Biochemist: An isoleucine in a loop of our target, a bacterial ABM domain-containing protein, offers a partner both its side chain and its backbone.

The target's sequence is MNELAAVIPFRAKAGSGEEVARLIASALPHVEDEAGTTTWLVLRSEADPDLIFLVDLFANPESRNAHMSGQAAKLILANVPPLLAESPSIHPATIVARKPASGRGDR

The starting minibinder, 82 residues long, is MSEKDVKIFLEYMQKYEKEKDNITDEEGYKLLEKFKKKVKDKNLKEYIKELMEYIEEPGAARFFLEVLRVAFYSKIIEYLKR

The two are predicted to dock like this:
């Protein structure tokens, strides 16, 4: 199995979490053009409104590479950093387990 | 990407990894500039140049280094297994 992931926590400046989340989410149309990006989640921490998580799944390593150099990534790199309290770390990861959302009840 | 460029990439990513918790945004930008000057692969050089055009503040340079690291992570691992 060649599927893999990346996880990126974004630490927004105090009070900027909603705007950071909106700016990251604005890349969604570009992500929808990426056949190899199979899941793309922009998440807000319930406990800390200025902590945002981006969780991405990819069909293979080449797809993750393409996403990182694609238009969604460029939009994020151009617009999000001024609102961050610190530079994000990007965590490449393998998938140990997952449950697809579309499979409930019928199987 | 040539063997020489892979070695240069590994050298600069190791420098980044060693200092990333303590490196300033300005130091990250300077590291990216030095890396761009040493890389010979035309496509990688253009990719770095394109990324640097989005840098309006020093903070973006550290994020760009993270993007570069992950974008080529699989290629580096494949090279190291040779």
């Amino acid at each position: 199995m060649n599927e893999l992931a990346a996880v990126i926590p974004f630490r927004a400046k105090a009070g900027s979490g909603e705007e950071v989340a909106r700016l990251i989410a604005s890349a969604l149309p570009h992500v929808e053009d990426e056949a190899g990006t199979t899941t793309w989640l922009v998440l807000r921490s319930e406990a800390d409104p200025d902590l945002i998580f981006l969780v991405d799944l990819f069909a293979n390593p080449e797809s993750r590479n393409a996403h990182m150099s694609g238009q969604a990534a460029k939009l994020i790199l151009a617009n999000v950093p001024p609102l961050l309290a610190e530079s994000p770390s990007i965590h490449p990861a393998t998938i140990v387990a997952r449950k697809p959302a579309s499979g409930r009840g019928d199987r | 990407m040539s063997e020489k460029d892979v070695k240069i990439f590994l050298e600069y990513m190791q420098k980044y990894e060693k200092e990333k918790d303590n490196i300033t945004d300005e130091e990250g930008y300077k590291l990216l500039e030095k890396f761009k000057k040493k890389v010979k692969d035309k496509n990688l050089k253009e990719y770095i140049k394109e990324l640097m055009e989005y840098i309006e503040e020093p903070g973006a340079a550290r994020f760009f280094l993270e993007v570069l690291r992950v974008a080529f992570y699989s290629k580096i691992i494949e090279y190291l297994k040779r």

How are its mutants judged?

Structural biologist: Every structure and outcome here is computed, with nothing measured at the bench. Each mutant is compared with the baseline, the best design so far, and its replacements are kept only if it ranks higher. Your isoleucine is Ile90, which faces the binder's fourth helix.

Biochemist: On that helix, Val70 rests against the target's Met68, Ile90 and Pro92. Where does V70L stand?

Structural biologist: Behind the baseline in predicted binding. No reliable complex emerges, so I can only infer that leucine is too long for the space.

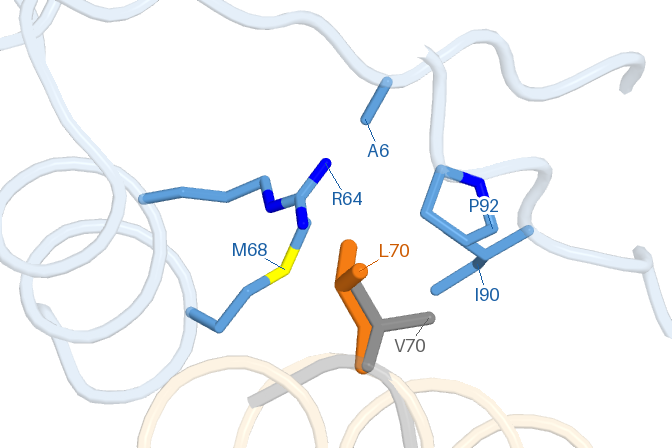
V70L is shown near target Met68, Ile90 and Pro92, with the old side chain gray, the new one orange and target residues blue. Only one of the repeated predictions is pictured each time, with dashes for its possible hydrogen bonds; only those that persist from model to model count as bonds in the text.

Biochemist: Binder Phe63 nestles among target Phe10, Ile76, Leu77, Pro88 and Ile90, while binder Glu66 touches target Ser89 and hydrogen-bonds to Ile90's backbone. Does F63I/E66I strengthen binding?

Structural biologist: No, predicted binding weakens sharply, and the binder's placement becomes uncertain. Losing the ring, the hydrogen-bonding side chain or both could be responsible.

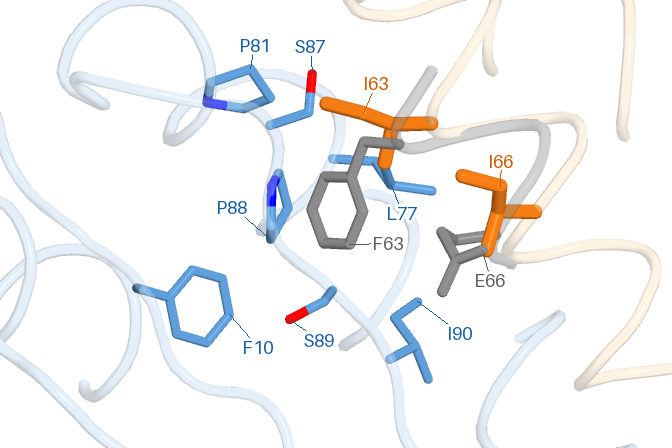
F63I/E66I is shown with target Phe10, Leu77, Pro88, Ser89 and Ile90.

Biochemist: What would you expect from R62N/K75E? Binder Arg62 leans on target Ser87, and binder Lys75 has no lasting contact.

Structural biologist: Expect roughly unchanged binding. The asparagine only grazes Ser87 and the glutamate finds no partner, suggesting that neither original side chain contributes much.

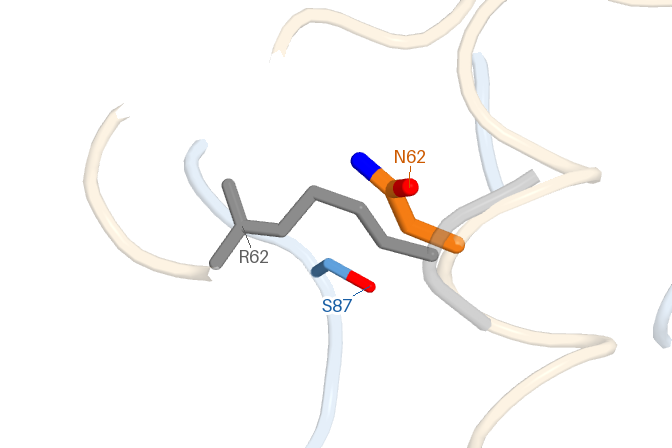
R62N appears beside target Ser87.

Biochemist: Rate E33K/P58K, in the binder's second and third helices. Neither original residue steadily touches the target.

Structural biologist: Most likely beneficial, by the prediction, so both enter the baseline. Binder Lys58 meets target Ala78 and hydrogen-bonds to its backbone, while Lys33 stays out of the interface. The new bond may explain the gain, though neither replacement is assessed alone.

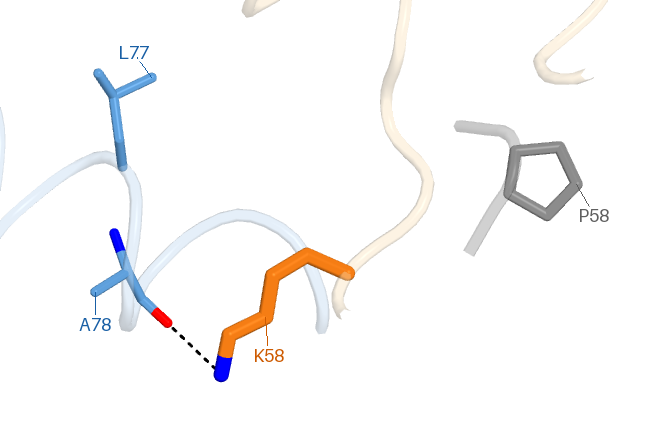
P58K is shown near target Leu77 and Ala78, with the old binder laid onto the new pose.

Biochemist: Binder Arg62 now also hydrogen-bonds to target Ser89, and binder Ala71 touches target Met68. Where does R62Y/A71I rank?

Structural biologist: Level with the baseline, as modelled. The tyrosine lies against target Ser87 and the isoleucine against Met68. Contacts gained farther along the helix may offset those lost by binder Phe63 and Val67.

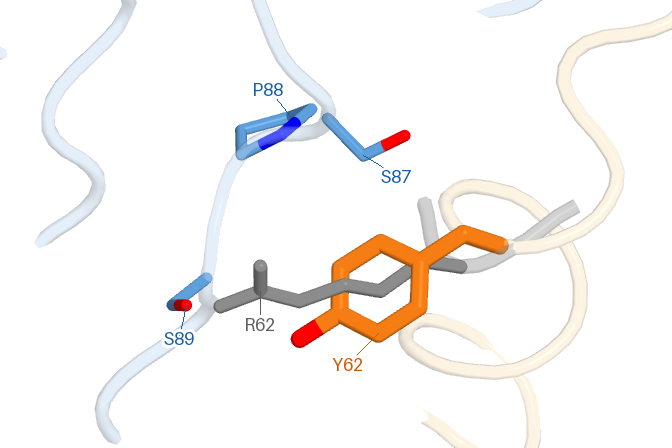
R62Y appears with target Ser87, Pro88 and Ser89.

Biochemist: Binder Phe63 occupies its hydrophobic pocket, now including target Pro81, and binder Arg69 hydrogen-bonds to target Ile90's backbone. Does F63W/R69W bring stronger binding?

Structural biologist: No, computed binding is far weaker, with no dependable arrangement of the chains. Tryptophan might overfill the pocket or cost the backbone bond.

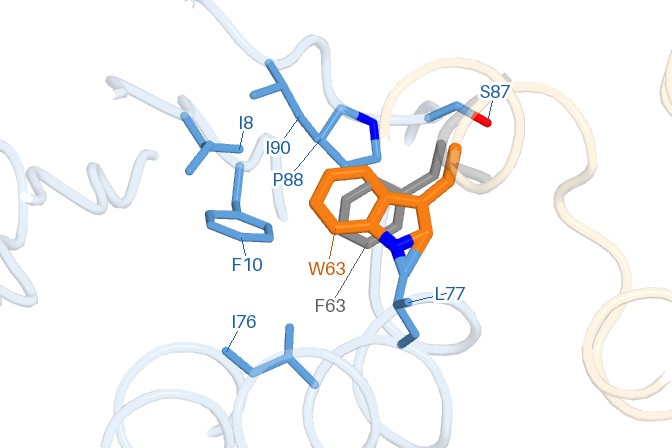
F63W is shown among target Phe10, Ile76, Leu77 and Ile90.

Biochemist: Next to that pocket, binder Phe64 covers target Leu77. What should I expect from F63Y/F64N?

Structural biologist: Expect weaker binding, probably. The complex is too uncertain to read, but both replacements add polarity against a greasy surface.

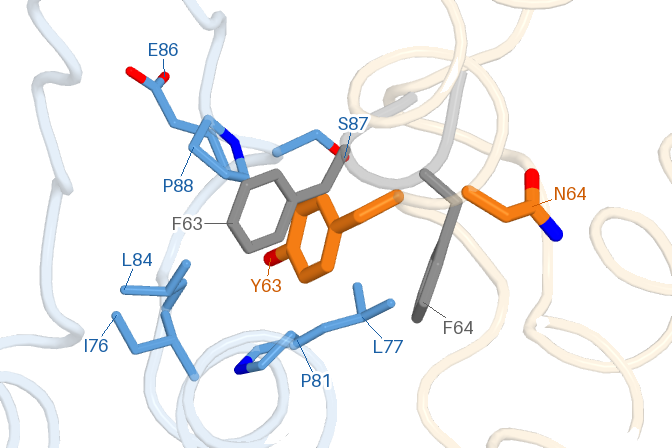
F63Y/F64N appears with target Ile76, Leu77, Pro81 and Pro88.

Biochemist: Binder Tyr47 skims target Met68, and Ala60, in the binder loop before the fourth helix, touches target Pro81. How do you rate Y47M/A60H?

Structural biologist: Predicted to be beneficial, and both carry forward. Binder Met47 has no steady partner, but His60 reaches target Pro81, Leu84, Glu86 and Ser87, hydrogen-bonding to Ser87 and Pro81's backbone. That wider coverage plausibly helps, although the pair shares the credit.

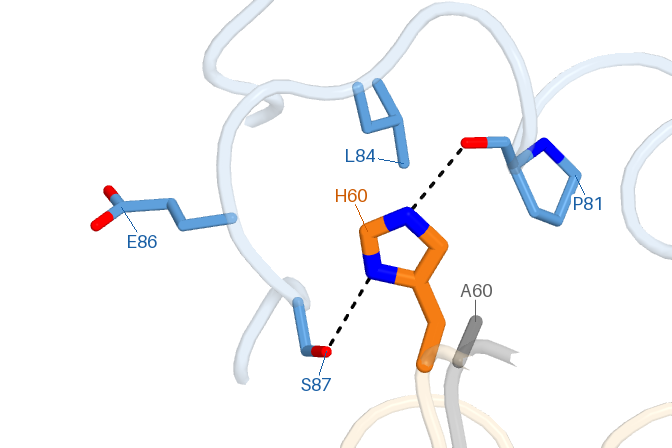
A60H is shown with target Pro81, Leu84, Glu86 and Ser87.

Biochemist: Where does F63I alone stand? The ring currently contacts target Phe10, Leu77, Pro81, Pro88 and Ile90.

Structural biologist: Far behind the baseline in the prediction. Isoleucine retains only Leu77 and Pro88 from that set, so a shorter, branched side chain apparently cannot fill the pocket.

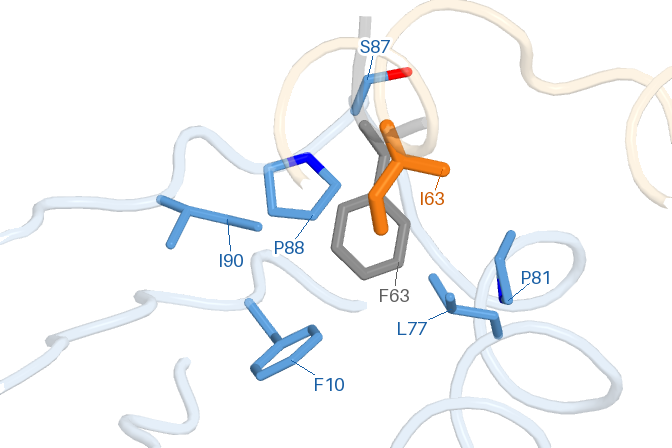
F63I appears among target Phe10, Leu77, Pro81, Pro88 and Ile90.

Biochemist: With binder His60 bonded to target Pro81 and Ser87, and binder Phe64 on target Leu77, does H60K/F64I tighten binding?

Structural biologist: No, modelled binding falls steeply. Without a trustworthy complex, the contacts cannot tell us why.

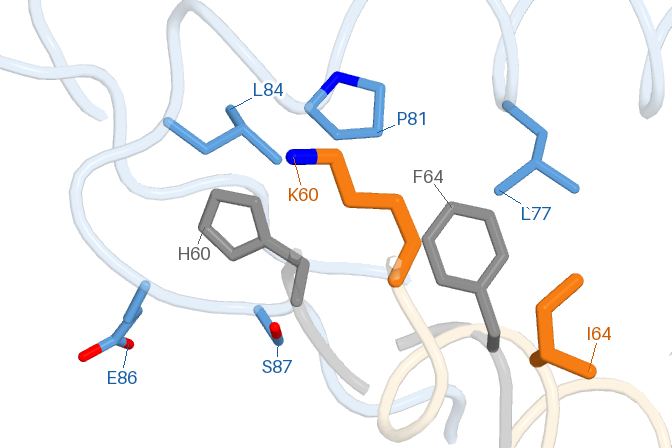
H60K/F64I is shown near target Leu77, Pro81 and Ser87.

Biochemist: Binder Phe72 just brushes target Asn65. What would you expect of F72Y?

Structural biologist: Expect stronger binding, probably, and it joins the baseline. Tyrosine touches Asn65 just as lightly, so the contacts leave this gain unexplained.

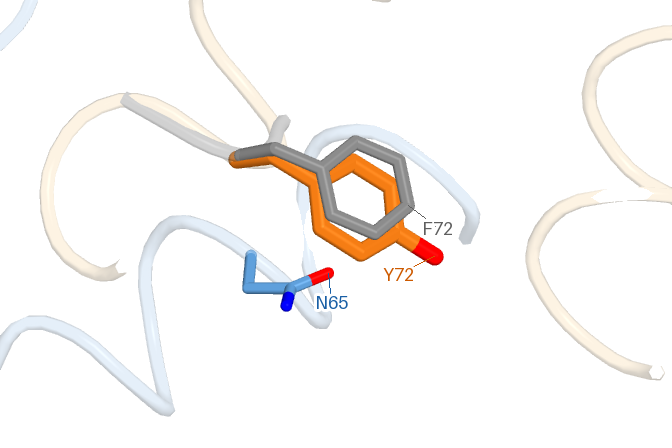
F72Y appears beside target Asn65.

Biochemist: Rate E66Q. The glutamate lies along target Ser89 and Ile90, bonding to the latter's backbone.

Structural biologist: Most likely harmful, according to the prediction. Glutamine keeps those contacts and adds a bond to target Pro88's backbone, but binder His60 and Phe63 lose some packing. The extra bond may come at the price of a poorer fit nearby.

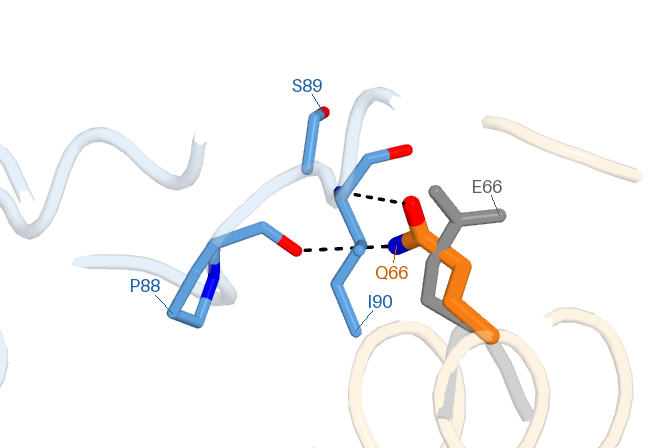
E66Q is shown with target Pro88, Ser89 and Ile90.

Biochemist: Binder Tyr73 sits against target Pro92. Where does Y73L fall?

Structural biologist: Behind the baseline, as computed. Leucine still reaches the proline, but binder Ser74 loses its hydrogen bond to target Arg64. A flat ring may seat this part of the helix better.

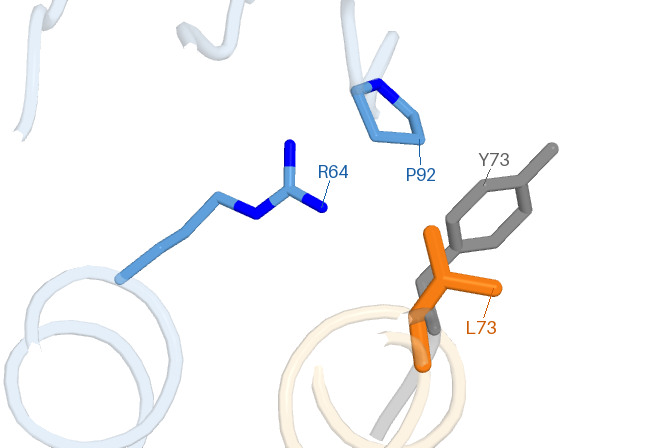
Y73L appears with target Arg64 and Pro92.

Biochemist: Does H60R improve binding? The histidine spans target Pro81, Leu84, Glu86 and Ser87.

Structural biologist: No, predicted binding is much weaker. Arginine bonds to the backbones of target Pro81 and Leu84, but gives up Glu86 and Ser87 and approaches target Lys13. Repulsion between the positive charges probably contributes.

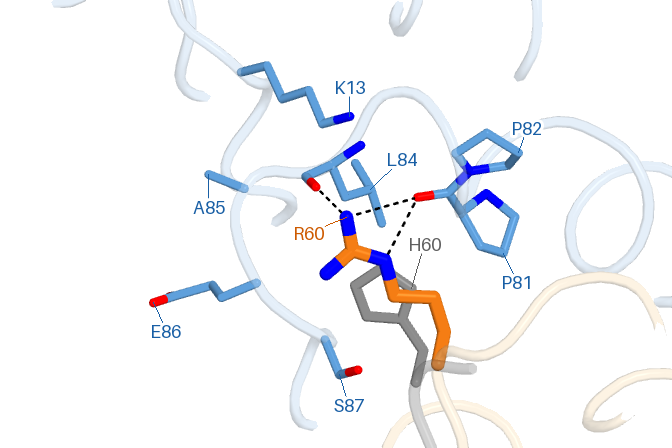
H60R is shown with target Lys13, Pro81, Leu84 and Ser87.

Biochemist: Binder Arg62 now hydrogen-bonds to target Ser87's backbone. What should R62S do?

Structural biologist: Expect about the same binding. Serine hardly reaches Ser87, again suggesting that the arginine's contacts are dispensable.

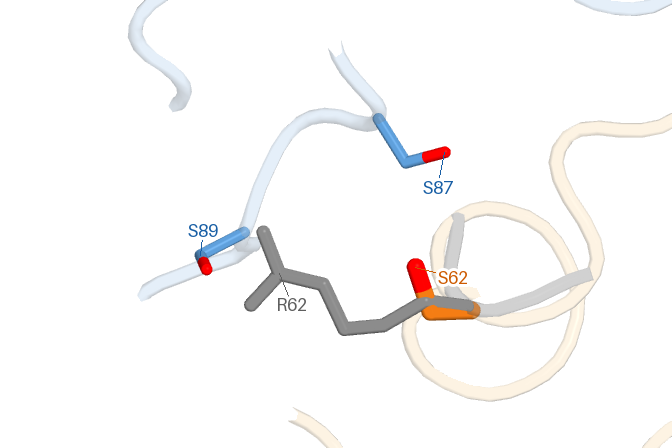
R62S appears near target Ser87 and Ser89.

Biochemist: How would you rate H60F/F64A? The histidine still bonds to target Pro81 and Ser87, and binder Phe64 still covers target Leu77.

Structural biologist: Strongly beneficial in the prediction, making this the baseline. Binder Phe60 lies against target Pro81 and Pro82, Ala64 scarcely meets Leu77, and binder Tyr54 gains a bond to that leucine's backbone. Aromatic rings suit proline surfaces, and alanine may let the binder settle differently, but the effects cannot be separated.

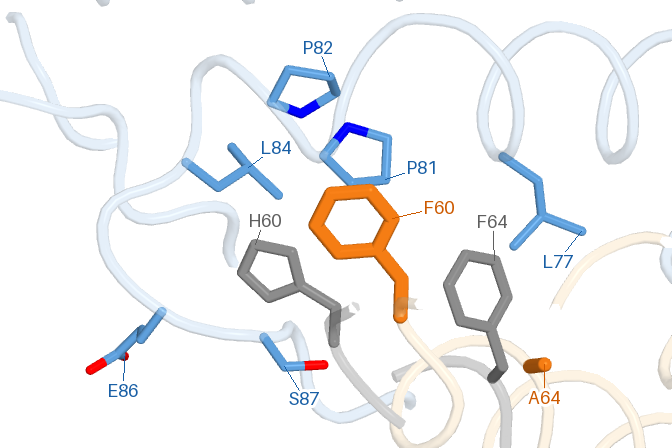
H60F/F64A is shown with target Leu77, Pro81 and Pro82.

Biochemist: Binder Phe63 now contacts target Ile76, Leu77, Pro81, Pro88 and Ile90, while binder Ser74 touches target Pro61 and bonds to Arg64. Where does F63Y/S74F stand?

Structural biologist: Far behind in modelled binding. The tyrosine loses Ile76, and the new phenylalanine keeps Pro61 but loses the Arg64 bond. Either a hydroxyl in the greasy pocket or that missing bond could be costly.

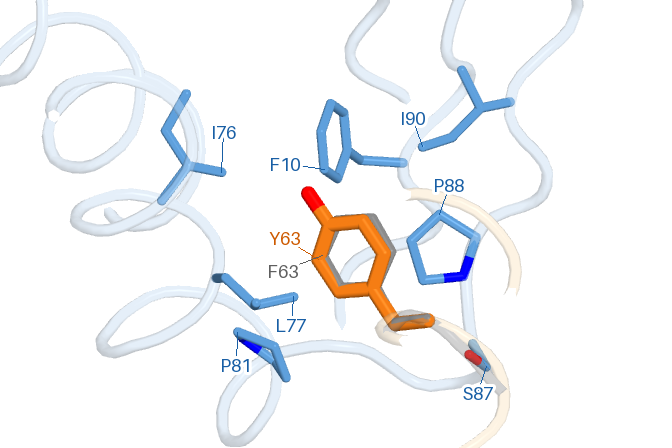
F63Y appears among target Ile76, Leu77, Pro81, Pro88 and Ile90.

Biochemist: Does A64M/E66D strengthen binding? The alanine grazes target Leu77, and the glutamate still meets target Ser89 and Ile90.

Structural biologist: No, computed binding drops greatly. Methionine presses on Leu77, while aspartate keeps the Ile90 bond but loses Ser89. Binder Phe60 and Phe63 also shed contacts, perhaps because added bulk shifts them.

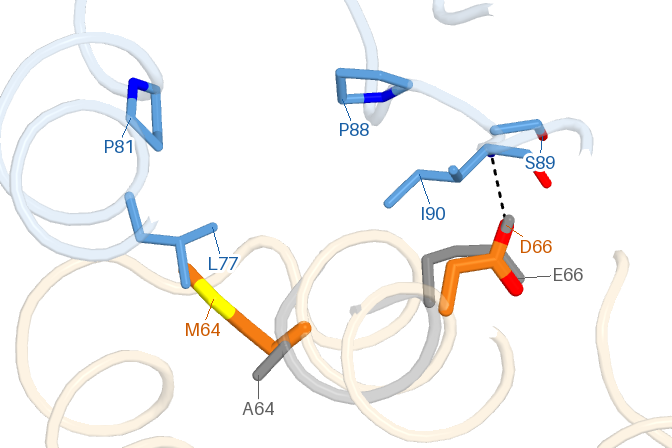
A64M/E66D is shown with target Leu77, Ser89 and Ile90.

Biochemist: What would you expect from E66D alone, starting from those same glutamate contacts?

Structural biologist: Expect weaker binding, likely. The bond to target Ile90 survives, but the Ser89 contact goes, as does binder Arg62's bond to target Pro88. Aspartate seems too short, and the paired mutant's larger drop suggests that methionine adds harm there.

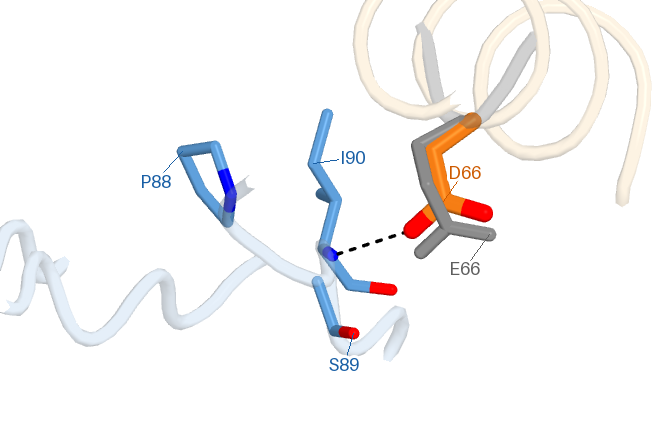
E66D appears beside target Pro88, Ser89 and Ile90.

Biochemist: Which design ranks best overall?

Structural biologist: The one carrying E33K/Y47M/P58K/A60F/F64A/F72Y relative to the start. Its predicted binding is far better, and its interface is confidently modelled.

Its sequence is MSEKDVKIFLEYMQKYEKEKDNITDEEGYKLLKKFKKKVKDKNLKEMIKELMEYIEEKGFARFALEVLRVAYYSKIIEYLKR

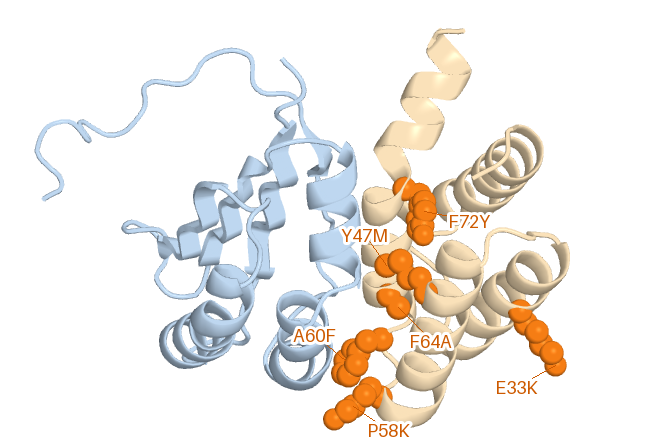
The final complex shows the target in pale blue and the binder in pale orange, with side chains that differ from the start as orange spheres.

Biochemist: So what does this target want from a binder?

Structural biologist: The predictions favor phenylalanine at binder position 63, in the pocket around target Leu77, Pro88 and Ile90, with glutamate at 66 reaching Ile90's backbone and compact valine at 70 beside target Met68. They also favor binder rings against target prolines: Tyr73 on Pro92, and Phe60, paired with a small Ala64, on Pro81 and Pro82. Binder Tyr54, Arg69 and Ser74 supply hydrogen bonds whose separate worth is unknown. Tyrosine is preferred at 72 for unclear reasons, and position 62 is tolerant.

They disfavor positive charge at binder position 60, leucine at 70 or 73, and even conservative replacements at 66. At 63, isoleucine fares badly alone, and mutants containing tyrosine or tryptophan there also lose ground.